The target is a glycerol-3-phosphate acyltransferase from Gammaproteobacteria, or possibly one domain of it. The site is mostly helical, with some loop, and mixes many charged side chains with a few hydrophobic ones. The binder is a nanobody of 123 residues. All structures here are computed, and every outcome reflects how a predicted interface is rated, with nothing measured.

Target sequence: MQTDRFIAHVYEDCPQLAPDVVHQCTLIALDSLCEQLPKDQTARMAEQLPDEISDAIRAGGERSDTSYVPISLDDFYGKVEFRTELPSRDTRQLVASVIRTLDKALSDGEAEAVALDLPSELDRLLH

Starting nanobody: QVQLVESGGGLAKPGGSLRLSCVATGTIKGINFMGWYRQAPGKDRELVAEISRRGSTFYADSVKGRFTISRDDAKNAVYLQMSDLKSEDTAVYYCNILEIPTGSGTITFENYWGQGTRVTVSS

Predicted starting complex, target first:
């Protein structure tokens, strides 16, 4: 899946946001998500994804903190809201769309692996 | 190129206080988040706190109410005031800047890290 198509899928779910906002915030959401995943998993995900998406994923994986207490769903949404500066409702819609778009873009095996490592309510958006 | 130097680590007693400082050299042109991560022996690095260019803050649950992050753009610096220190706060503390450069056609993400400053909390 190409970067433009990935962003277009997110924009279809968040049409209230300007296209340039969707583009930047999608990448921020991916970076923040991958901070919650094991670094070696983010490397495998990045291999399946186009340049800008891959770059955001690798940057997040560099900061991975999964060896401590897992982040709560509310804290994860709060972190994405903090970094995107979007309203809470828009943040939640964007995050859900990014995760569904990842499910479309990753192989079934990699999408299943990601679901095992996500906070519990986010894993349901993969499959 | 951005370079980060941390200082202010050391030995503290439980309930004590320390103030960490991080000074950045170089130019930060884009959207950015300055923060502190820590790494205890045998564990992965974890987020402690972040502060945006506009001064909004985010804290890990483990440090909320005890630690305060601040930044001084005139000095190109970020600070972590640590109060009510506990033995589980013992770690090497790393300054991080996440930069999203603007003005290019491609959006990229850059992490800059300091060398770390050690904090030890023991009775």
């Amino acid at each position: 899946m190409q970067t433009d198509r990935f962003i277009a899928h997110v924009y279809e779910d968040c049409p209230q946001l300007a296209p340039d906002v969707v583009h930047q915030c999608t990448l921020i959401a991916l970076d923040s998500l991958c901070e919650q995943l094991p670094k070696d998993q983010t490397a495998r995900m990045a291999e399946q994804l186009p340049d800008e998406i891959s770059d955001a994923i690798r940057a997040g994986g560099e900061r991975s903190d999964t060896s401590y207490v897992p982040i709560s769903l509310d804290d994860f949404y709060g972190k994405v809201e903090f970094r995107t500066e979007l309203p809470s409702r828009d943040t939640r819609q964007l995050v859900a769309s990014v995760i569904r778009t990842l499910d479309k873009a990753l192989s079934d095996g990699e999408a299943e692996a990601v679901a095992l490592d996500l906070p519990s309510e986010l894993d349901r958006l993969l499959h | 190129q951005v370079q980060l130097v941390e200082s202010g680590g050391g030995l503290a007693k439980p309930g004590g206080s320390l103030r960490l400082s991080c000074v950045a050299t170089g130019t930060i042109k884009g959207i950015n988040f300055m923060g502190w991560y820590r790494q205890a022996p045998g564990k992965d690095r974890e987020l402690v706190a972040e502060i945006s260019r506009r001064g909004s803050t985010f804290y890990a649950d483990s440090v909320k109410g005890r630690f305060t992050i601040s930044r001084d753009d005139a000095k190109n610096a970020v600070y972590l005031q640590m109060s009510d220190l506990k033995s589980e706060d013992t770690a090497v503390y790393y300054c991080n800047i996440l930069e999203i450069p603007t003005g290019s056609g491609t959006i990229t993400f850059e992490n800059y890290w300091g060398q770390g400053t050690r904090v030890t909390v023991s009775s």

Residues are numbered sequentially along each chain, without an antibody numbering scheme. Each step alters the working design, the best so far, and is compared with it.

The first step is F33L in CDR1, where the phenylalanine rests against the target's F82 and R83. The modelled interface deteriorates. Leucine reaches the same residues, while several CDR3 contacts shift. A flat ring probably fits this aromatic and arginine pair better than a branched chain does.

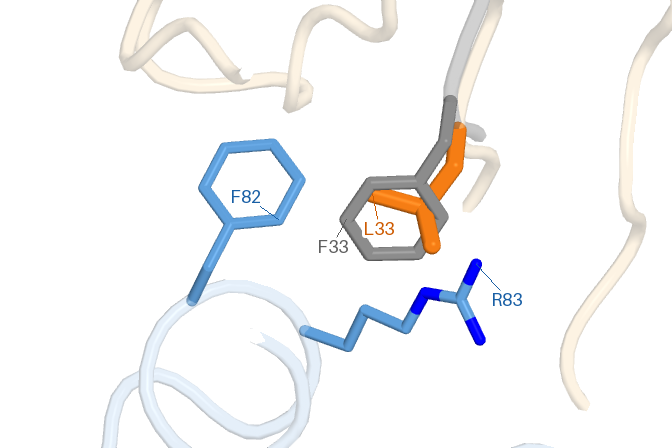
F33L beside the target's F82 and R83, with the old side chain gray, the new one orange and target residues blue. In every panel, a dashed line is a polar contact in that particular model; the discussion ignores those that don't recur across predictions.

The next step pairs I28L, at a CDR1 position with no stable target contact, with R54S in CDR2, where arginine forms a salt bridge to the target's E85. The modelled interface improves, and both swaps enter the working design. The binder's L28 stays off the target, while S54 hydrogen-bonds to E85. A short polar group may suit this loop glutamate, though neither swap can be credited alone.

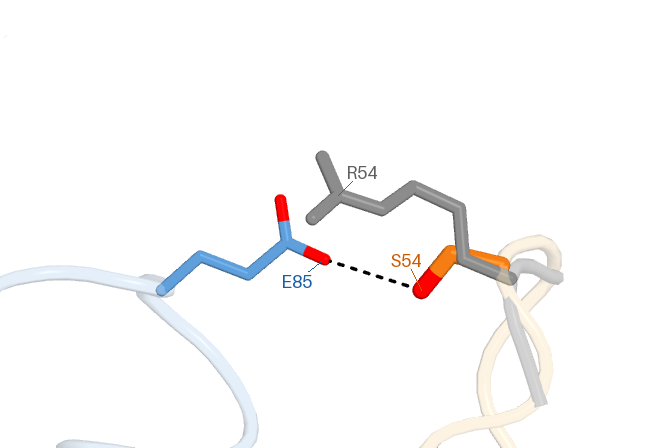
R54S with the target's E85.

F58Y then comes with N111Q. In CDR2, F58 lies on the target's G78, K79 and F82; in CDR3, N111 hydrogen-bonds to the target's E62, R63 and A59 backbone. The modelled interface deteriorates sharply. No reliable pose emerges, so there are no contacts to show whether the added hydroxyl or the longer amide is responsible.

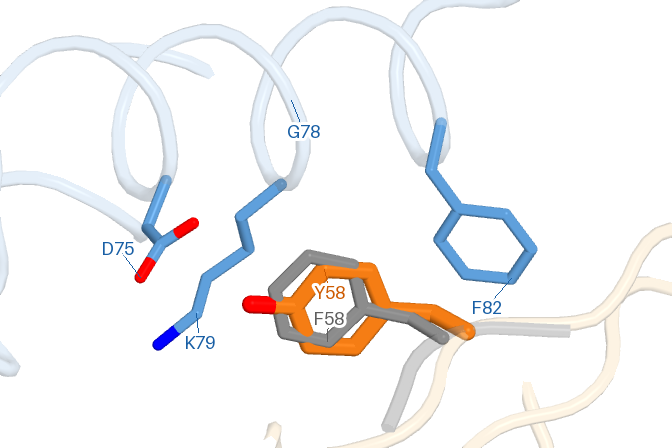
F58Y with the target's D75, G78, K79 and F82.

F58Y returns alongside N111G, altering the same ring and removing the hydrogen-bonding side chain altogether. Again the modelled interface deteriorates badly, and the binder cannot be placed with confidence. The shared tyrosine is a suspect, but both variants also lose the asparagine.

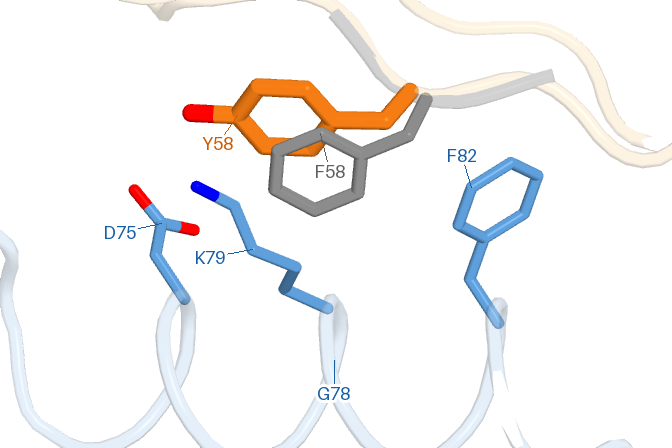
F58Y, with the variant laid onto the earlier design's pose, near the target's D75, G78, K79 and F82.

In CDR3, T106I replaces a threonine touching the target's E52, and I107Y replaces an isoleucine that lies along the target's H23, Q24 and L27 and bonds through its backbone to E52. The modelled interface deteriorates. Y107 keeps all those contacts, but I106 only grazes E52. A hydrophobic group may be a poor neighbour for the glutamate, or the tyrosine may be too bulky.

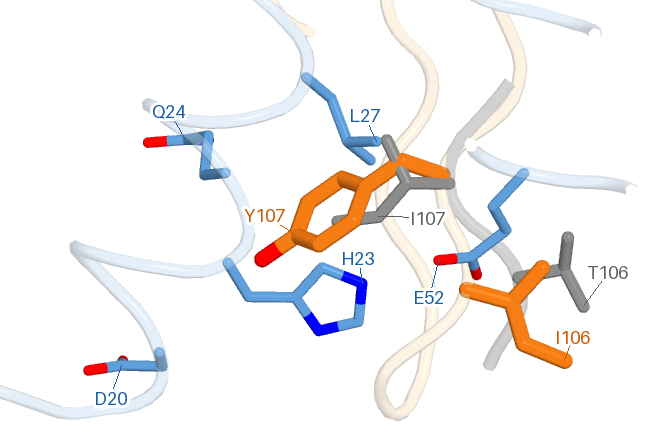
I107Y and T106I near the target's D20, H23, Q24, L27 and E52.

F58Y is now made alone, on the ring that covers the target's G78, K79 and F82. The deterioration of the modelled interface is large. Tyrosine keeps K79 and F82 but leaves G78, perhaps because its hydroxyl is poorly accommodated. This swap could explain both earlier setbacks that included it, so the importance of N111 stays open.

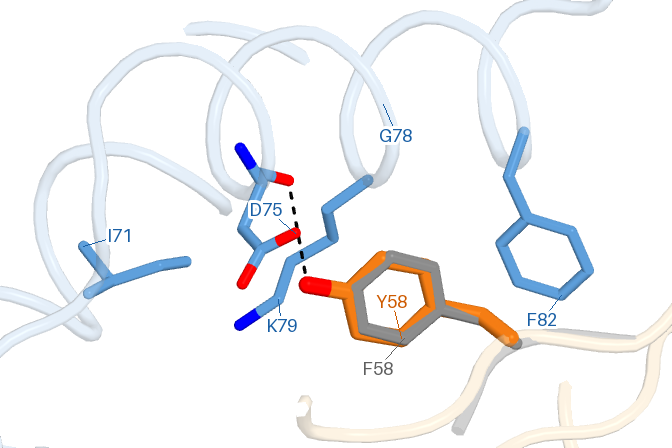
F58Y among the target's I71, D75, G78, K79 and F82.

The following step combines I51T, at a CDR2 residue that just brushes the target's F82, with F109L in CDR3. F109 sits among the target's L27, I28, D31, A56 and A59, with a backbone hydrogen bond to D55. The modelled interface deteriorates steeply. T51 still brushes F82, but L109 retains only L27 and D31. Leucine probably cannot span this pocket as a ring does, although I51T may contribute.

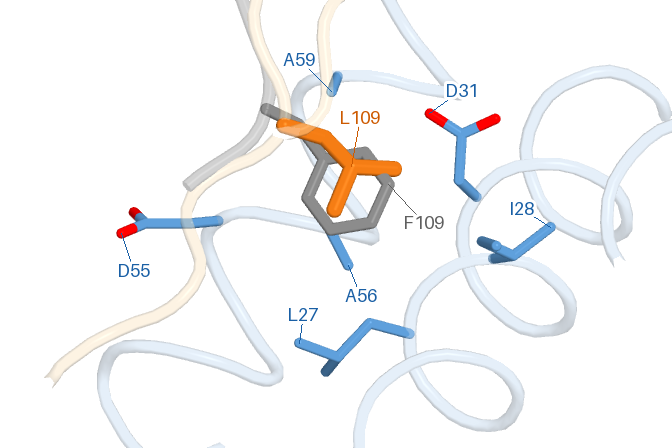
F109L with the target's L27, I28, D31, D55, A56 and A59.

I31V shortens a CDR1 residue that skims the target's Q24, while F58W enlarges the ring on the target's G78, K79 and F82. Here the modelled interface deteriorates greatly. V31 still skims Q24, W58 holds K79 and F82 without G78, and the framework's D44 moves from the target's S67 to D65. These modest shifts do not clearly explain the loss or assign it to one swap.

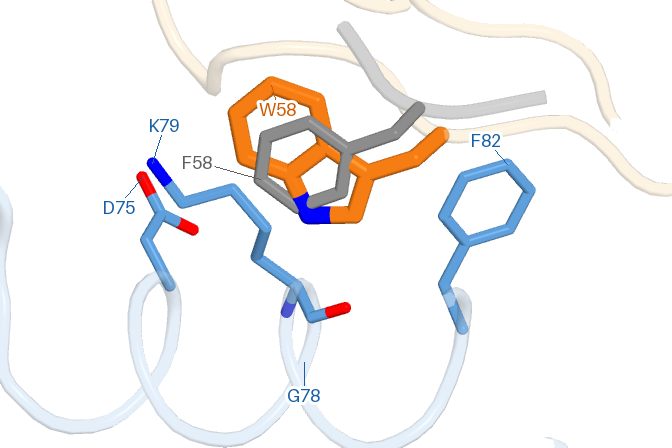
F58W with the target's D75, G78, K79 and F82.

Two CDR3 swaps follow: I100M, where isoleucine meets the target's I28, and I107F, where it meets the target's H23, Q24 and L27. The modelled interface deteriorates severely, leaving no trustworthy pose. The loop may favor compact, branched side chains against this helix, but the two effects cannot be separated.

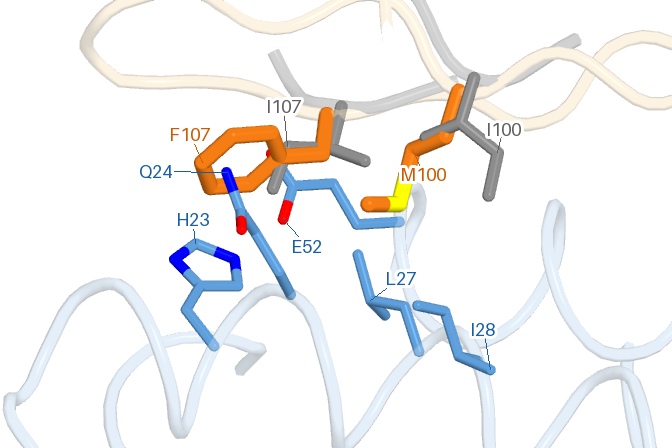
I107F and I100M near the target's H23, Q24, L27, I28 and E52.

G103T adds a side chain at a CDR3 position that has no lasting contact with the target. The modelled interface improves, and the working design takes the swap. T103 makes no lasting contact either, so the contacts offer no explanation. Replacing a flexible glycine may steady the loop.

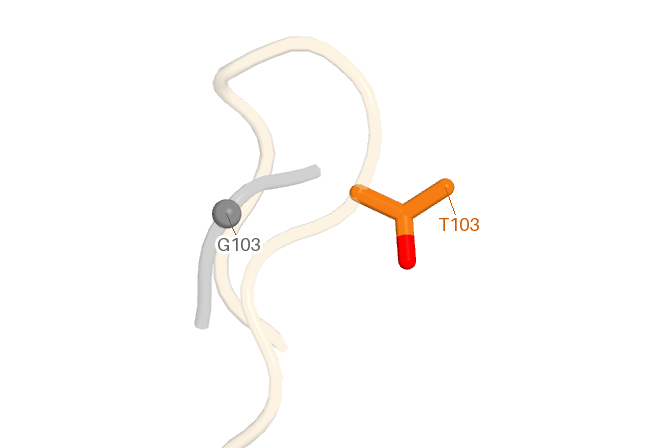
G103T, with the old binder laid onto the new pose and no target residue close enough to draw.

I100L moves the branch point of the CDR3 side chain that leans on the target's I28. A large deterioration of the modelled interface follows. Leucine still touches I28, so the cause is probably subtler than a lost contact: isoleucine's branch next to the backbone may set the fit or the loop's shape.

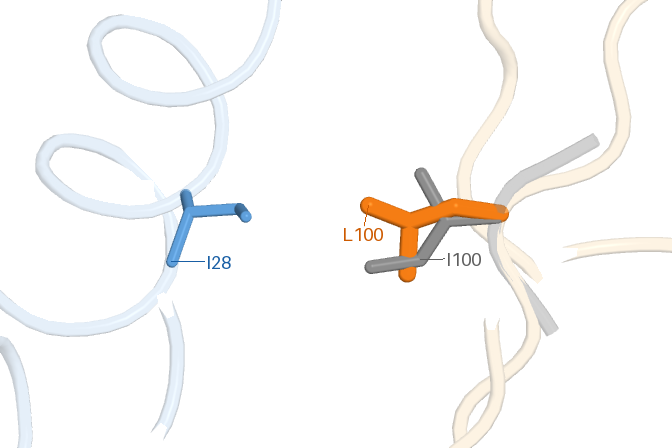
I100L against the target's I28.

L98F puts a ring near the base of CDR3, where leucine makes only glancing contact with the target's R63. The modelled interface deteriorates heavily. F98 presses on the target's R63 and R83, and the binder's F109 loses its backbone bond to the target's D55. The added bulk may displace the loop despite making more contact.

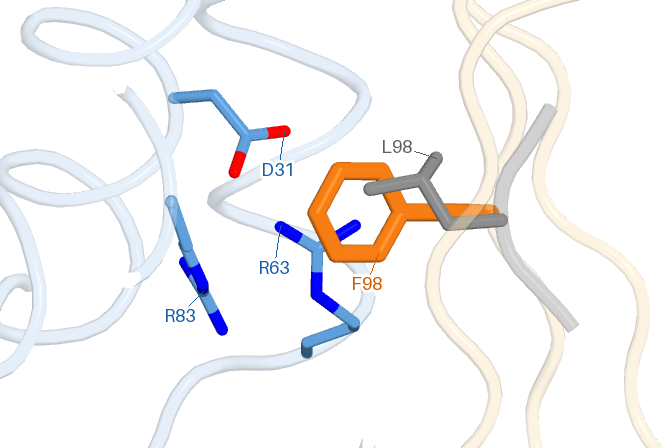
L98F with the target's D31, R63 and R83.

In CDR2, S52A strips the hydroxyl from a serine against the target's F82, and S54D replaces the serine bonded to the target's E85. The modelled interface deteriorates by a wide margin. A52 still touches F82, though the binder's S56 no longer does, and D54 brings a negative charge close to E85. Repulsion is a likely cause, but S52A may share the blame.

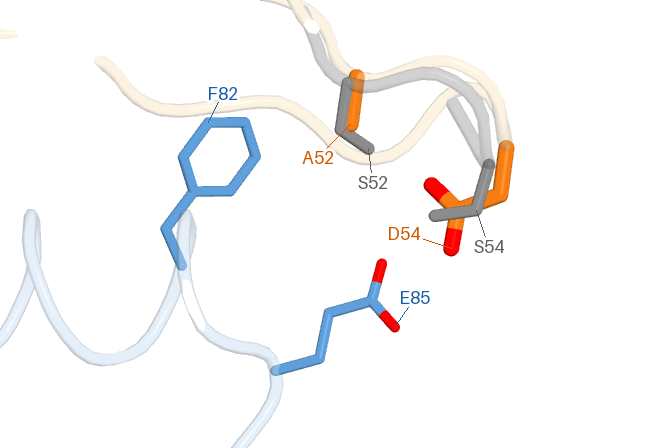
S52A and S54D with the target's F82 and E85.

L98P revisits the leucine at the edge of the target's R63, and the modelled interface deteriorates. Proline touches the target's R83 instead. The binder's E50 trades its salt bridge from R83 to the target's K79, the binder's E99 pairs with R83, and S54 loses its bond to E85. A constrained backbone seems to reorganize the charge network unfavorably.

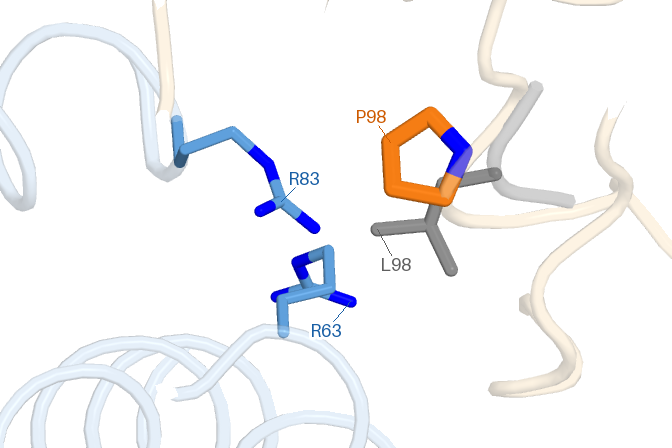
L98P with the target's R63 and R83.

T108S trims a CDR3 residue that grazes the target's D55, and F109H changes the ring lodged among the target's L27, I28, D31, A56 and A59. The modelled interface improves, and both swaps are carried forward. S108 has no stable contact. H109 gives up I28 and the backbone bond to D55, but lies against L27, D31, D55, A56 and A59 and hydrogen-bonds to D31. A polar ring plausibly suits a pocket that is part hydrophobic and part acidic, though its effect is not isolated.

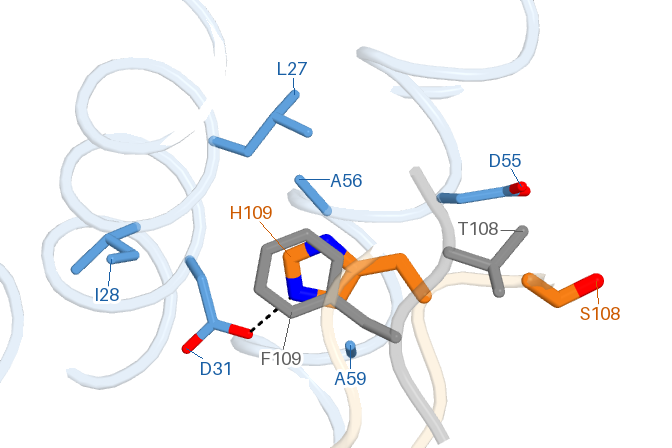
F109H and T108S with the target's L27, I28, D31, D55, A56 and A59.

I31N is then paired with F58W. In the working design, I31 now rests on the target's Q24, and F58 on the target's K79 and F82. The modelled interface is essentially unchanged, and neither swap is kept. N31 adds a hydrogen bond to Q24, W58 keeps both partners, and the binder's I100 loses the target's L27. Tryptophan is tolerated here, unlike beside V31; the new bond may offset a cost, or the intervening swaps may have changed its fit.

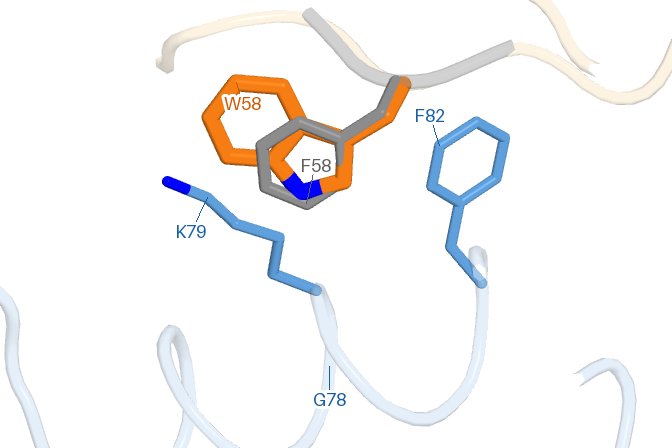
F58W with the target's G78, K79 and F82.

S52P replaces the CDR2 serine lying against the target's F82. The modelled interface deteriorates drastically. Proline still touches F82, and the binder's T103 picks up the target's D20, neither of which explains the drop. Proline may distort CDR2, or the serine hydroxyl, also missing with S52A, may support the loop.

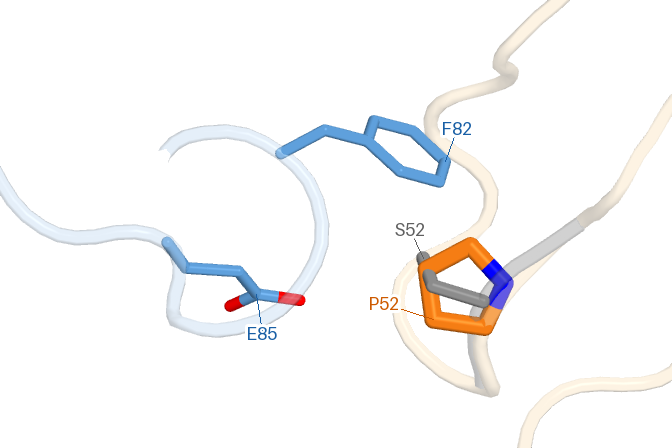
S52P with the target's F82 and E85.

The best design overall carries I28L, R54S, G103T, T108S and F109H. Its modelled interface is confident and greatly improved over the start.

Final nanobody: QVQLVESGGGLAKPGGSLRLSCVATGTLKGINFMGWYRQAPGKDRELVAEISRSGSTFYADSVKGRFTISRDDAKNAVYLQMSDLKSEDTAVYYCNILEIPTTSGTISHENYWGQGTRVTVSS

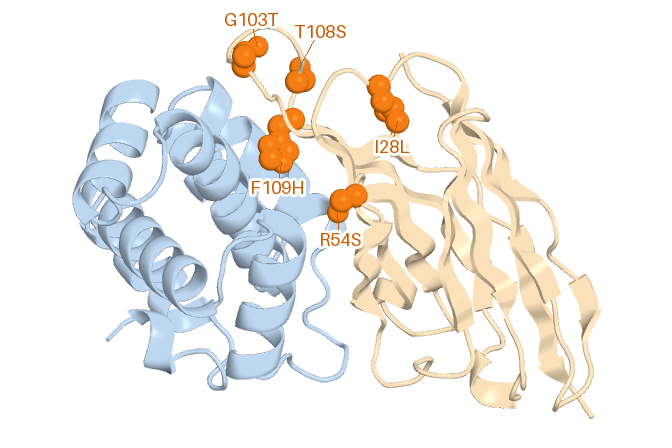
The final complex, with the target pale blue, the binder pale orange and side chains that differ from the start as orange spheres.

The predictions favor a binder that covers two patches. Around the target's F82, they favor phenylalanines at binder positions 33 and 58 and serine at 52, with the binder's E50 paired to the target's R83 and a neutral hydrogen-bonding residue at 54 facing E85. At the target's L27 and I28, they favor isoleucine at binder position 100 and a ring at 109, with histidine able to bond to the target's D31. Between the patches, the binder's Y37, N111 and W113 meet the target's R63, although none is varied alone. Threonine is preferred to glycine at binder position 103, even without a contact.

In the binder, the predictions argue against leucine at 33 or 100, tyrosine at 58, phenylalanine at 98, and proline at 52 or 98. With less certainty, because the swaps come in pairs, they also disfavor an acid at 54, leucine at 109 and aromatic rings at 107.